Q: The target is the cAMP-binding domain of a Flavobacteriaceae CRP or cAMP-dependent protein kinase regulatory subunit.

Target sequence: MPVQYIAQHSRLKEKDKLEIASYFKALDFSNGDLLLKEGAYTKQLFFIQKGFVRSFYRLENGTEKTHWIYTDDDFVTSWYSFFTLEPSFESLQVLGDTSVYSISIADYKKLYKRNEPFRAFMNEYYQQVIAEMDYLSKTFMHMSAKEKYLFLLKTSPKLVREIKLGYLASLLDISQETLSRVRRQV

Starting minibinder: MRFDDFRDLLREKGIPFDFDEASARRILRGFIRELERLRDAIPTDPDAFHEAYRVLRKIILLPGLFPDLHRPDFTEAIQLFLDVASEYRRRR

Predicted starting complex, target first:
């Protein structure tokens, strides 16, 4: 529940909790379902209650490139498409049976404007997302395969334990053979 | 990734996650310059588009952080990105 997660990181009055909860709708998805297909529009922001969502795009030769794999307590969308209402340059796909909460862009804008604790939390969350993306592009992606694996093991152990080898290798931008070798060394 | 775990890692590495409006303006201006270069380069280096998109994924969140951020810089960046995206799609 998004309100429960937000309440762990900020003090919320009961009225604020009730308002936040009233905007989110619970949804369930099956393994392989697309929350968003590249080239389509997204008008939804998702909060992962339980499961995994990978963000990826396809090169012209059909090769899939992974931006990230999100899990429990992550907000996920194509932020570009969500805020600009333009077609997305990324796809979002559920890995394994996944339960989420969903909010529309129209309702997000209303909640963000009306509920200062929600706004404050989302702004702090945005700072975190920007820092993560910056770290990924400047540091993580240039790490050795072993360093990348150890980073994920420290920061996302559920992901490492539960995600199929092929998706994990794609996330790390290494071959499955390399990943298998690295796992044996650790 | 859990919010608190990654935040602690960034602190351990000395990587700031709270940046100010001046930093946001520098990132936007750098992005605008890169997009101008990429518009000319797309016919020969289409992979550069995906790098530009990764930068865009960061800056699209800036108006939420800095509501007083000057709109011309952000609007210019978004419009220029749309021009680059159109060129990328037409390079076929």
């Amino acid at each position: 529940m998004p309100v429960q997660y937000i309440a762990q990181h900020s003090r919320l009055k009961e009225k604020d909790k009730l308002e936040i909860a009233s905007y989110f709708k619970a949804l369930d998805f099956s393994n392989g379902d697309l929350l968003l297909k590249e080239g389509a529009y997204t008008k939804q922001l998702f909060f992962i209650q339980k499961g995994f969502v990978r963000s990826f795009y396809r090169l012209e030769n059909g090769t899939e490139k992974t931006h990230w794999i999100y899990t429990d307590d992550d907000f996920v969308t194509s932020w570009y498409s969500f805020f600009t209402l333009e077609p997305s340059f990324e796809s979002l796909q559920v890995l394994g049976d996944t339960s989420v909460y969903s909010i529309s862009i129209a309702d997000y804008k209303k909640l963000y404007k009306r509920n200062e604790p929600f706004r404050a939390f989302m702004n702090e969350y945005y700072q975190q997302v920007i820092a993560e993306m910056d770290y990924l592009s400047k540091t993580f992606m240039h790490m050795s395969a072993k360093e990348k694996y150890l980073f994920l093991l420290k920061t996302s152990p559920k992901l490492v334990r539960e995600i199929k080898l092929g998706y994990l290798a794609s996330l790390l931008d290494i071959s499955q053979e390399t990943l298998s070798r690295v796992r044996r060394q650790v | 990734m859990r919010f608190d775990d990654f935040r602690d890692l960034l602190r351990e590495k000395g990587i700031p996650f709270d940046f100010d409006e001046a930093s946001a303006r520098r990132i936007l201006r750098g992005f605008i310059r890169e997009l101008e270069r990429l518009r000319d380069a797309i016919p020969t280096d289409p992979d550069a588009f995906h790098e530009a998109y990764r930068v865009l994924r960061k800056i699209i969140l800036l108006p939420g952080l800095f509501p007083d951020l000057h709109r011309p810089d952000f609007t210019e960046a978004i419009q220029l990105f749309l021009d680059v995206a159109s060129e990328y799609r037409r390079r076929r």

A: Every structure and effect on binding here comes from computation, not experiment.

Q: In what direction, if any, would D5V/L65I move predicted binding?

A: Upward. In binder helix 1, Asp5 has no lasting contact, whereas Val5 meets target Thr155. In helix 3, Ile65 keeps leucine's contact with target Gln127, adds Tyr126 and makes a backbone hydrogen bond to Asn123. Either added nonpolar contact may help. This becomes the incumbent.

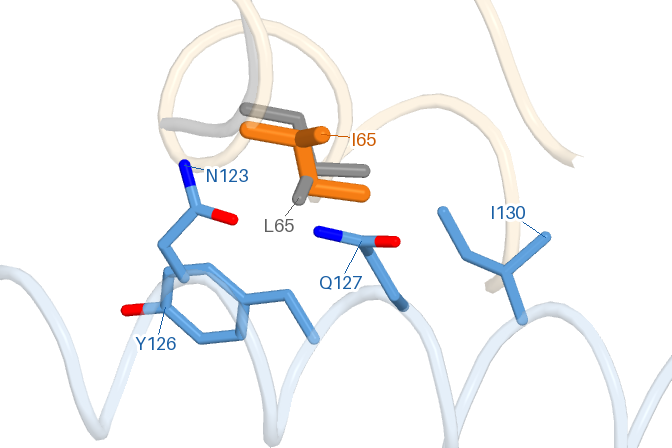
L65I beside target Asn123, Tyr126 and Gln127, with the old side chain gray, the new orange and target residues blue. The close-ups each come from a single predicted structure, whose polar contacts are dashed; only those that persist from model to model count as bonds in the text.

Q: In which direction does S23E/H50Y/I65L push modelled binding?

A: Downward. Binder position 23, in helix 2, stays off the target. In helix 3, Tyr50 adds target Leu59 to histidine's contact with Tyr57, but Leu65 loses the backbone hydrogen bond to target Asn123, a possible cost. The incumbent stays.

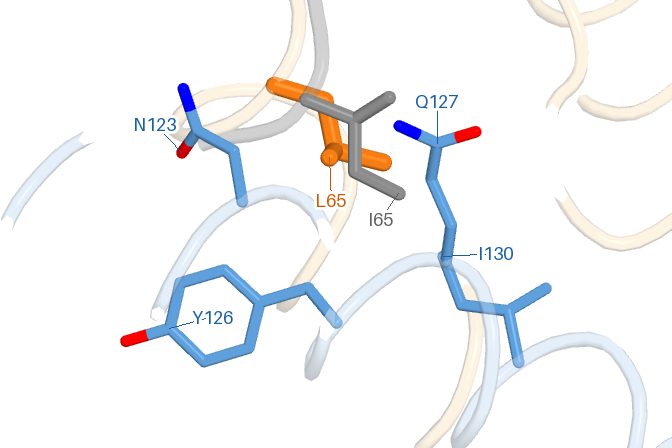
I65L beside target Asn123, Tyr126 and Gln127.

Q: Should Y53H/R54F be considered a predicted gain-of-binding variant?

A: No, it loses heavily. In binder helix 3, the smaller His53 gives up tyrosine's contact with target Tyr80 and hydrogen bond to Glu90. Phe54 rests against target His67 but cannot replace arginine's hydrogen bond to Tyr57.

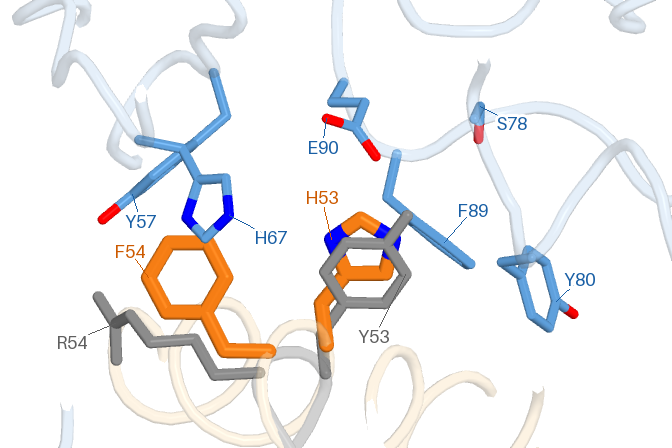
Y53H/R54F among target Tyr57, His67, Tyr80 and Glu90.

Q: Does R54F/F74V show enhanced predicted affinity over the incumbent?

A: No, diminished. Binder Phe54 touches target Tyr57 and His67, again without the hydrogen bond. Position 74, in helix 4, has no lasting target contact either way, though shrinking it could affect the binder's fold.

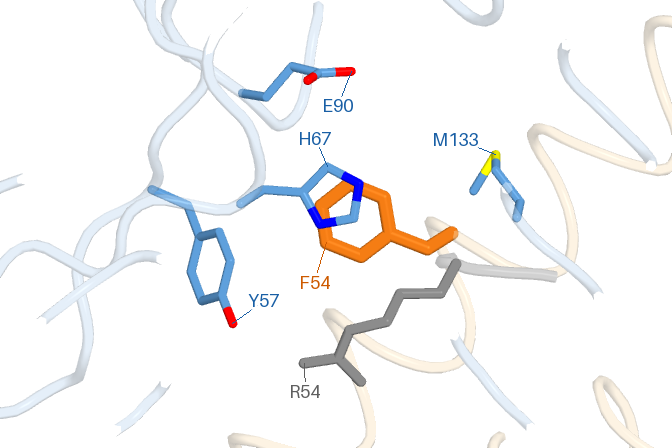
R54F near target Tyr57 and His67.

Q: Which way would R2K/F17I/R54M move computed binding?

A: Sharply downward. Near the binder's N-terminus, Lys2 trades a backbone hydrogen bond to target Gln128 for a salt bridge with Asp73. In the loop after helix 1, Phe17 spans target Gln127, Gln128 and Ala131, while the smaller Ile17 reaches only Ala131. Met54 touches target His67 but loses the bond to Tyr57.

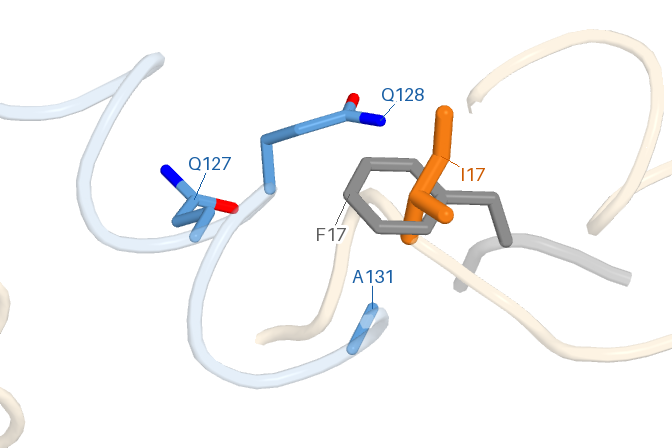
F17I beside target Gln127, Gln128 and Ala131.

Q: Where does F17I/Y53L/I65L push predicted binding?

A: Far downward. Binder Ile17 again reaches only target Ala131, and Leu65 loses the bond to target Asn123. Leu53 keeps target Phe89 and adds Tyr57, but abandons Tyr80 and Glu90. Both aromatic rings may supply coverage that smaller side chains cannot.

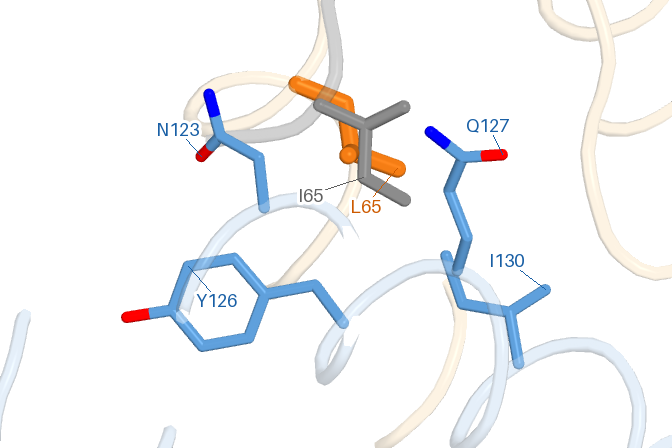
I65L near target Asn123, Tyr126 and Gln127.

Q: Is R2D/R57E/V84I predicted to gain binding?

A: Yes, it gains. In binder helix 3, Arg57 touches target His67 and Met133 and bonds to Tyr70 and Glu90. Glu57 instead hydrogen-bonds to target Ser78 and the backbone of Trp79 and Tyr80. These two begin a helix, where exposed amide groups suit a carboxylate. That is a plausible cause, though the edit is not isolated. Asp2 only grazes the target, and position 84, in helix 4, stays clear. This is the new incumbent, in which binder Arg54 pairs with target Glu90.

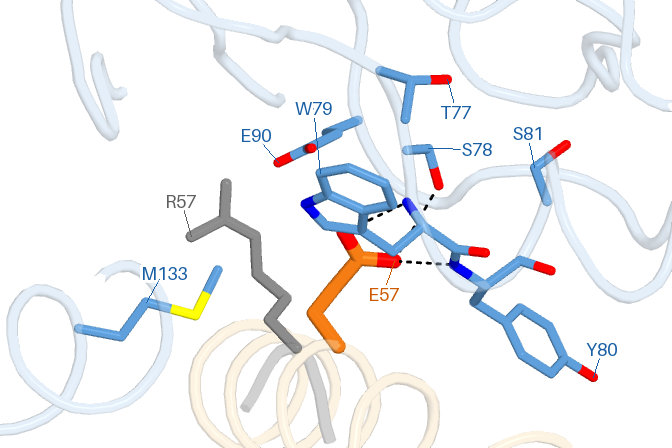
R57E among target Ser78, Trp79, Tyr80 and Glu90.

Q: Does L56K/L61Y/F81H have enhanced modelled affinity?

A: No, greatly diminished. No reliable binding arrangement emerges, so the new contacts are unknown. In the incumbent, Leu56 of helix 3 meets target Tyr80, Leu61 nestles among target Trp79, Tyr126, Val129 and Ile130, and Phe81 of helix 4 meets target Phe89. Added charge, bulk and polarity probably suit these greasy surfaces poorly.

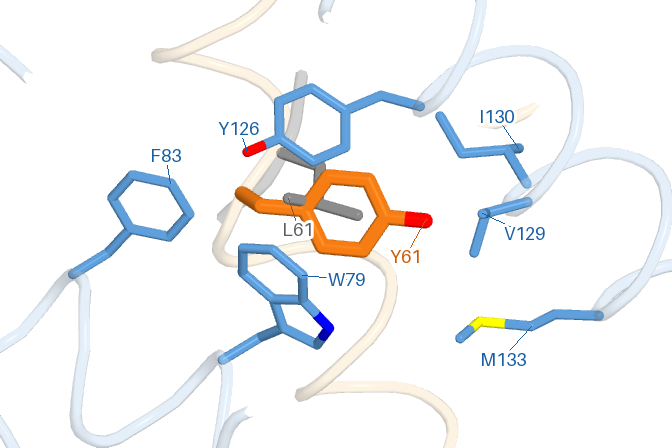
L61Y among target Trp79, Tyr126, Val129 and Ile130.

Q: In what direction would H50Y/K58A move predicted binding?

A: Steeply downward. The variant's placement is too uncertain to read contacts from. The incumbent's His50 touches target Tyr57, while its Lys58, in helix 3, lies along target Ile130 and Met133 and forms a salt bridge with Asp134. Alanine has neither that reach nor that charge, which may explain the loss.

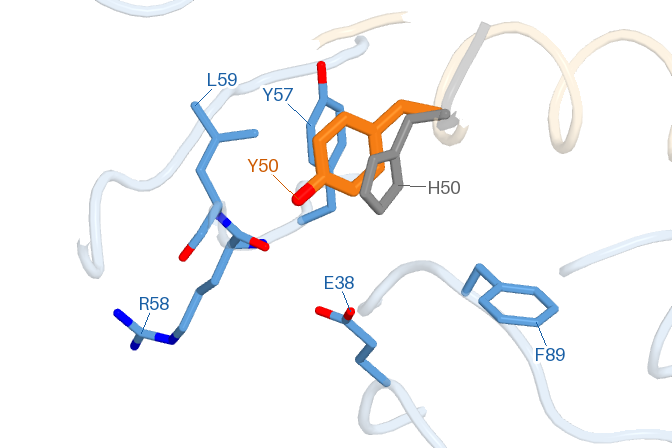
H50Y near target Tyr57 and Leu59, with the variant laid onto the incumbent's pose.

Q: Which way does Y53H/R54W push computed binding?

A: Strongly downward. Binder His53 hydrogen-bonds to target Glu90 but loses tyrosine's hold on Ser78, Tyr80 and Phe89. Trp54 keeps a hydrogen bond to target His67 and adds Met133, Leu136 and Ser137, yet forfeits the Glu90 salt bridge. The extra surface apparently fails to compensate.

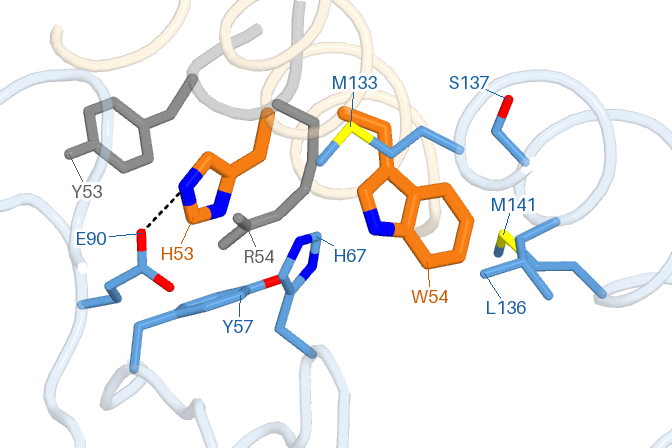
Y53H/R54W near target His67, Glu90, Met133 and Leu136.

Q: Should Y53H/R54F/L61I count as a predicted gain?

A: No, as a large loss. Binder His53 loses the hydrogen bond to target Ser78, as does the unedited Glu57. Phe54 drops arginine's bonds to target His67 and Glu90. Ile61 keeps leucine's neighbours and adds target Phe83, so the broken polar network looks the likelier cause.

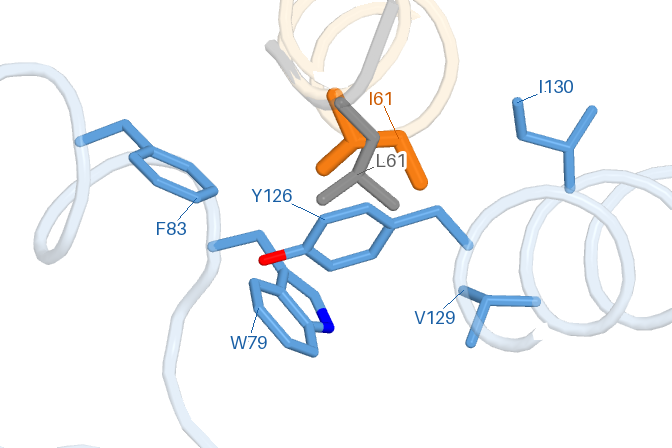
L61I among target Trp79, Phe83, Tyr126 and Val129.

Q: Does F17W/F31M show enhanced predicted affinity?

A: No, diminished. Binder Trp17 keeps target Gln127 and Ala131 but loses Gln128, so a larger ring need not fit better. In helix 2, Met31, like phenylalanine, only brushes target Ile130.

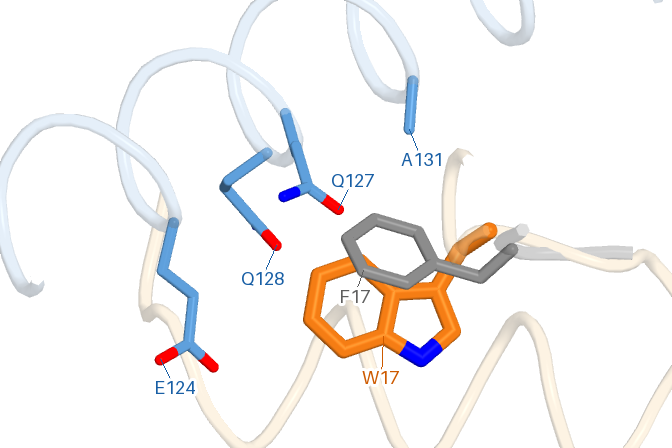
F17W beside target Gln127, Gln128 and Ala131.

Q: How would K13A/L61I move modelled binding?

A: Far downward. In binder helix 1, Ala13 sits against target Tyr135, which lysine only skims, but nearby Glu12 loses its salt bridge to target Lys154. Ile61 loses target Val129 this time. These modest changes do not fully explain so large a drop.

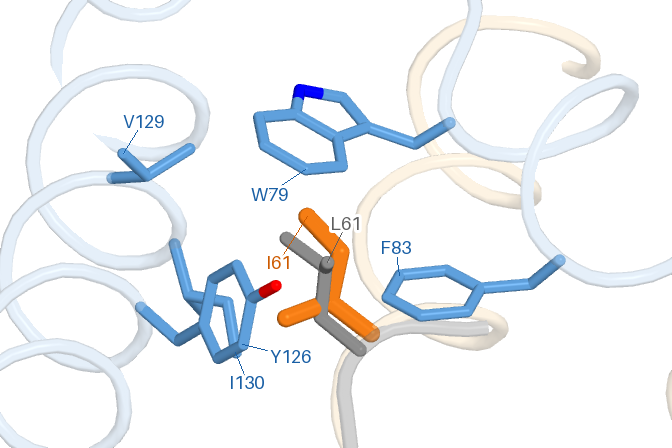
L61I near target Trp79, Val129 and Ile130.

Q: In which direction does H50Y/R54F/A85Y push predicted binding?

A: Downward. Binder Tyr50 adds target Leu59 and hydrogen bonds to Glu38 and the Arg58 backbone. In helix 4, Tyr85 rests on target Phe89, which alanine scarcely reaches. But Phe54 cannot form arginine's polar bonds, and binder Glu57 loses its bond to target Ser78, perhaps outweighing those additions.

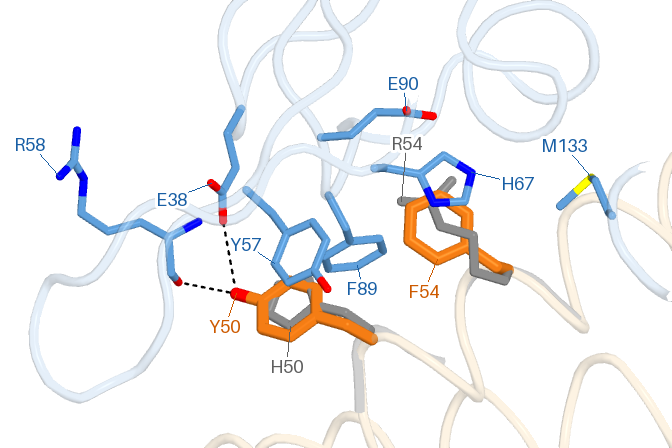
H50Y/R54F among target Glu38, Tyr57, His67 and Glu90.

Q: Is R7D/K58I a predicted gain-of-binding variant?

A: No, it loses badly. In binder helix 1, Arg7 pairs with target Glu124 and hydrogen-bonds to Gln128, while the short, acidic Asp7 only grazes Gln128. Ile58 still touches target Ile130 and Met133 but cannot pair with Asp134. Losing both salt bridges probably matters.

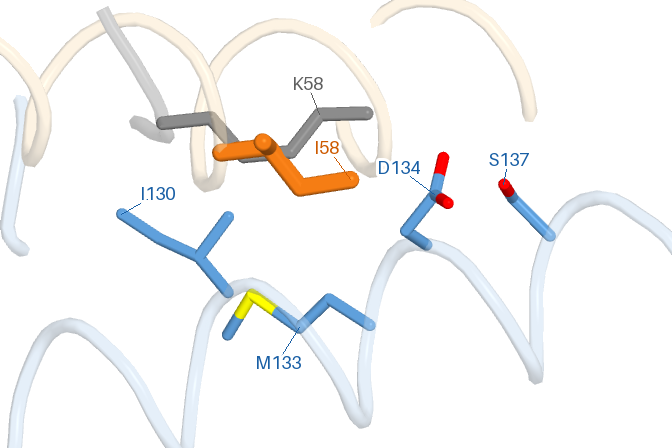
K58I beside target Ile130, Met133 and Asp134.

Q: Does F3R/R54F/L61I show enhanced computed affinity?

A: No, diminished. In binder helix 1, Arg3 gives up phenylalanine's contacts with target His9 and Glu124, but forms salt bridges with Asp74 and Glu132 and a hydrogen bond to Tyr125. Phe54 again lacks the Glu90 salt bridge, and Ile61 misses target Val129. The drop is smaller than with Y53H/R54F/L61I, so Arg3 may help, or keeping Tyr53 may.

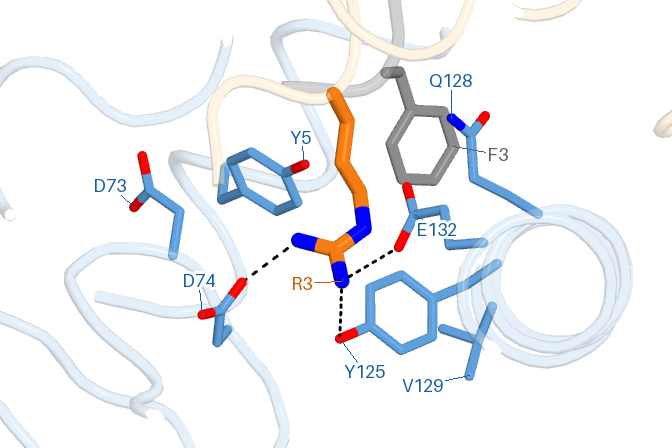
F3R among target Asp74, Tyr125 and Glu132.

Q: In what direction would R7Y/F31L/L61M move predicted binding?

A: Sharply downward. Binder Tyr7 and Leu31 make no lasting target contact, while Met61 keeps leucine's neighbours. Arg7's lost bonds to target Glu124 and Gln128 are a likely cost, as is binder Glu57's lost bond to target Ser78.

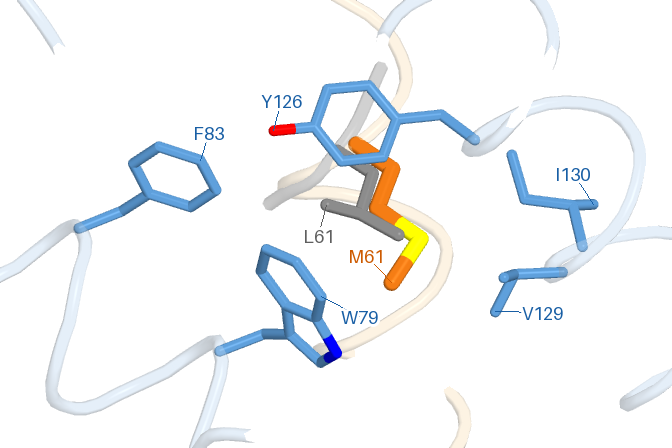
L61M among target Trp79, Tyr126, Val129 and Ile130.

Q: Which design is best overall?

A: The incumbent carrying R2D/D5V/R57E/L65I/V84I, predicted to bind far better than the start, with a confidently modelled interface.

Its sequence is: MDFDVFRDLLREKGIPFDFDEASARRILRGFIRELERLRDAIPTDPDAFHEAYRVLEKIILLPGIFPDLHRPDFTEAIQLFLDIASEYRRRR

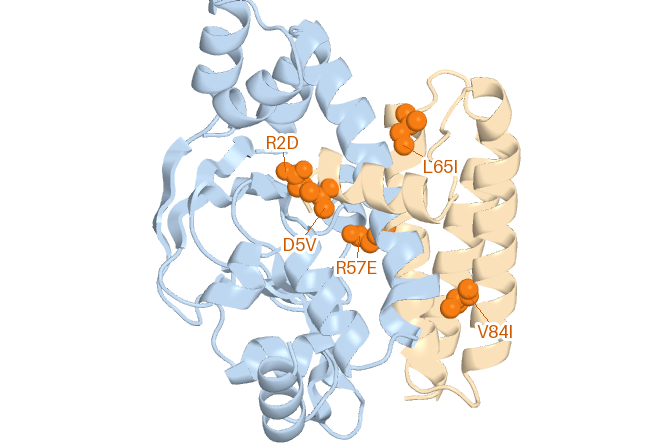
The final complex, with the target pale blue, the binder pale orange and side chains changed from the start as orange spheres.

Q: What does this target want from a binder?

A: The predictions favor nonpolar contact supported by well-placed charges, although combined edits leave individual contributions uncertain.

On binder helix 3, they favor Tyr53 against target Tyr80 and Phe89, Leu61 in the pocket around target Trp79, and Ile65 beside target Tyr126. Glu57 suits the target backbone after Ser78, while Arg54 and Lys58 complement target Glu90 and Asp134.

Along helix 1 and the following loop, they favor nonpolar Val5 at target Thr155, Phe6 and Leu9 at target Tyr135, positive Arg7 at target Glu124, and Phe17 across target Gln127, Gln128 and Ala131.

They disfavor variants that remove the positive charge at binder position 7, 54 or 58, replace Phe17, Tyr53 or Leu61, or put polar side chains against the target's aromatic patch, even when new contacts appear elsewhere.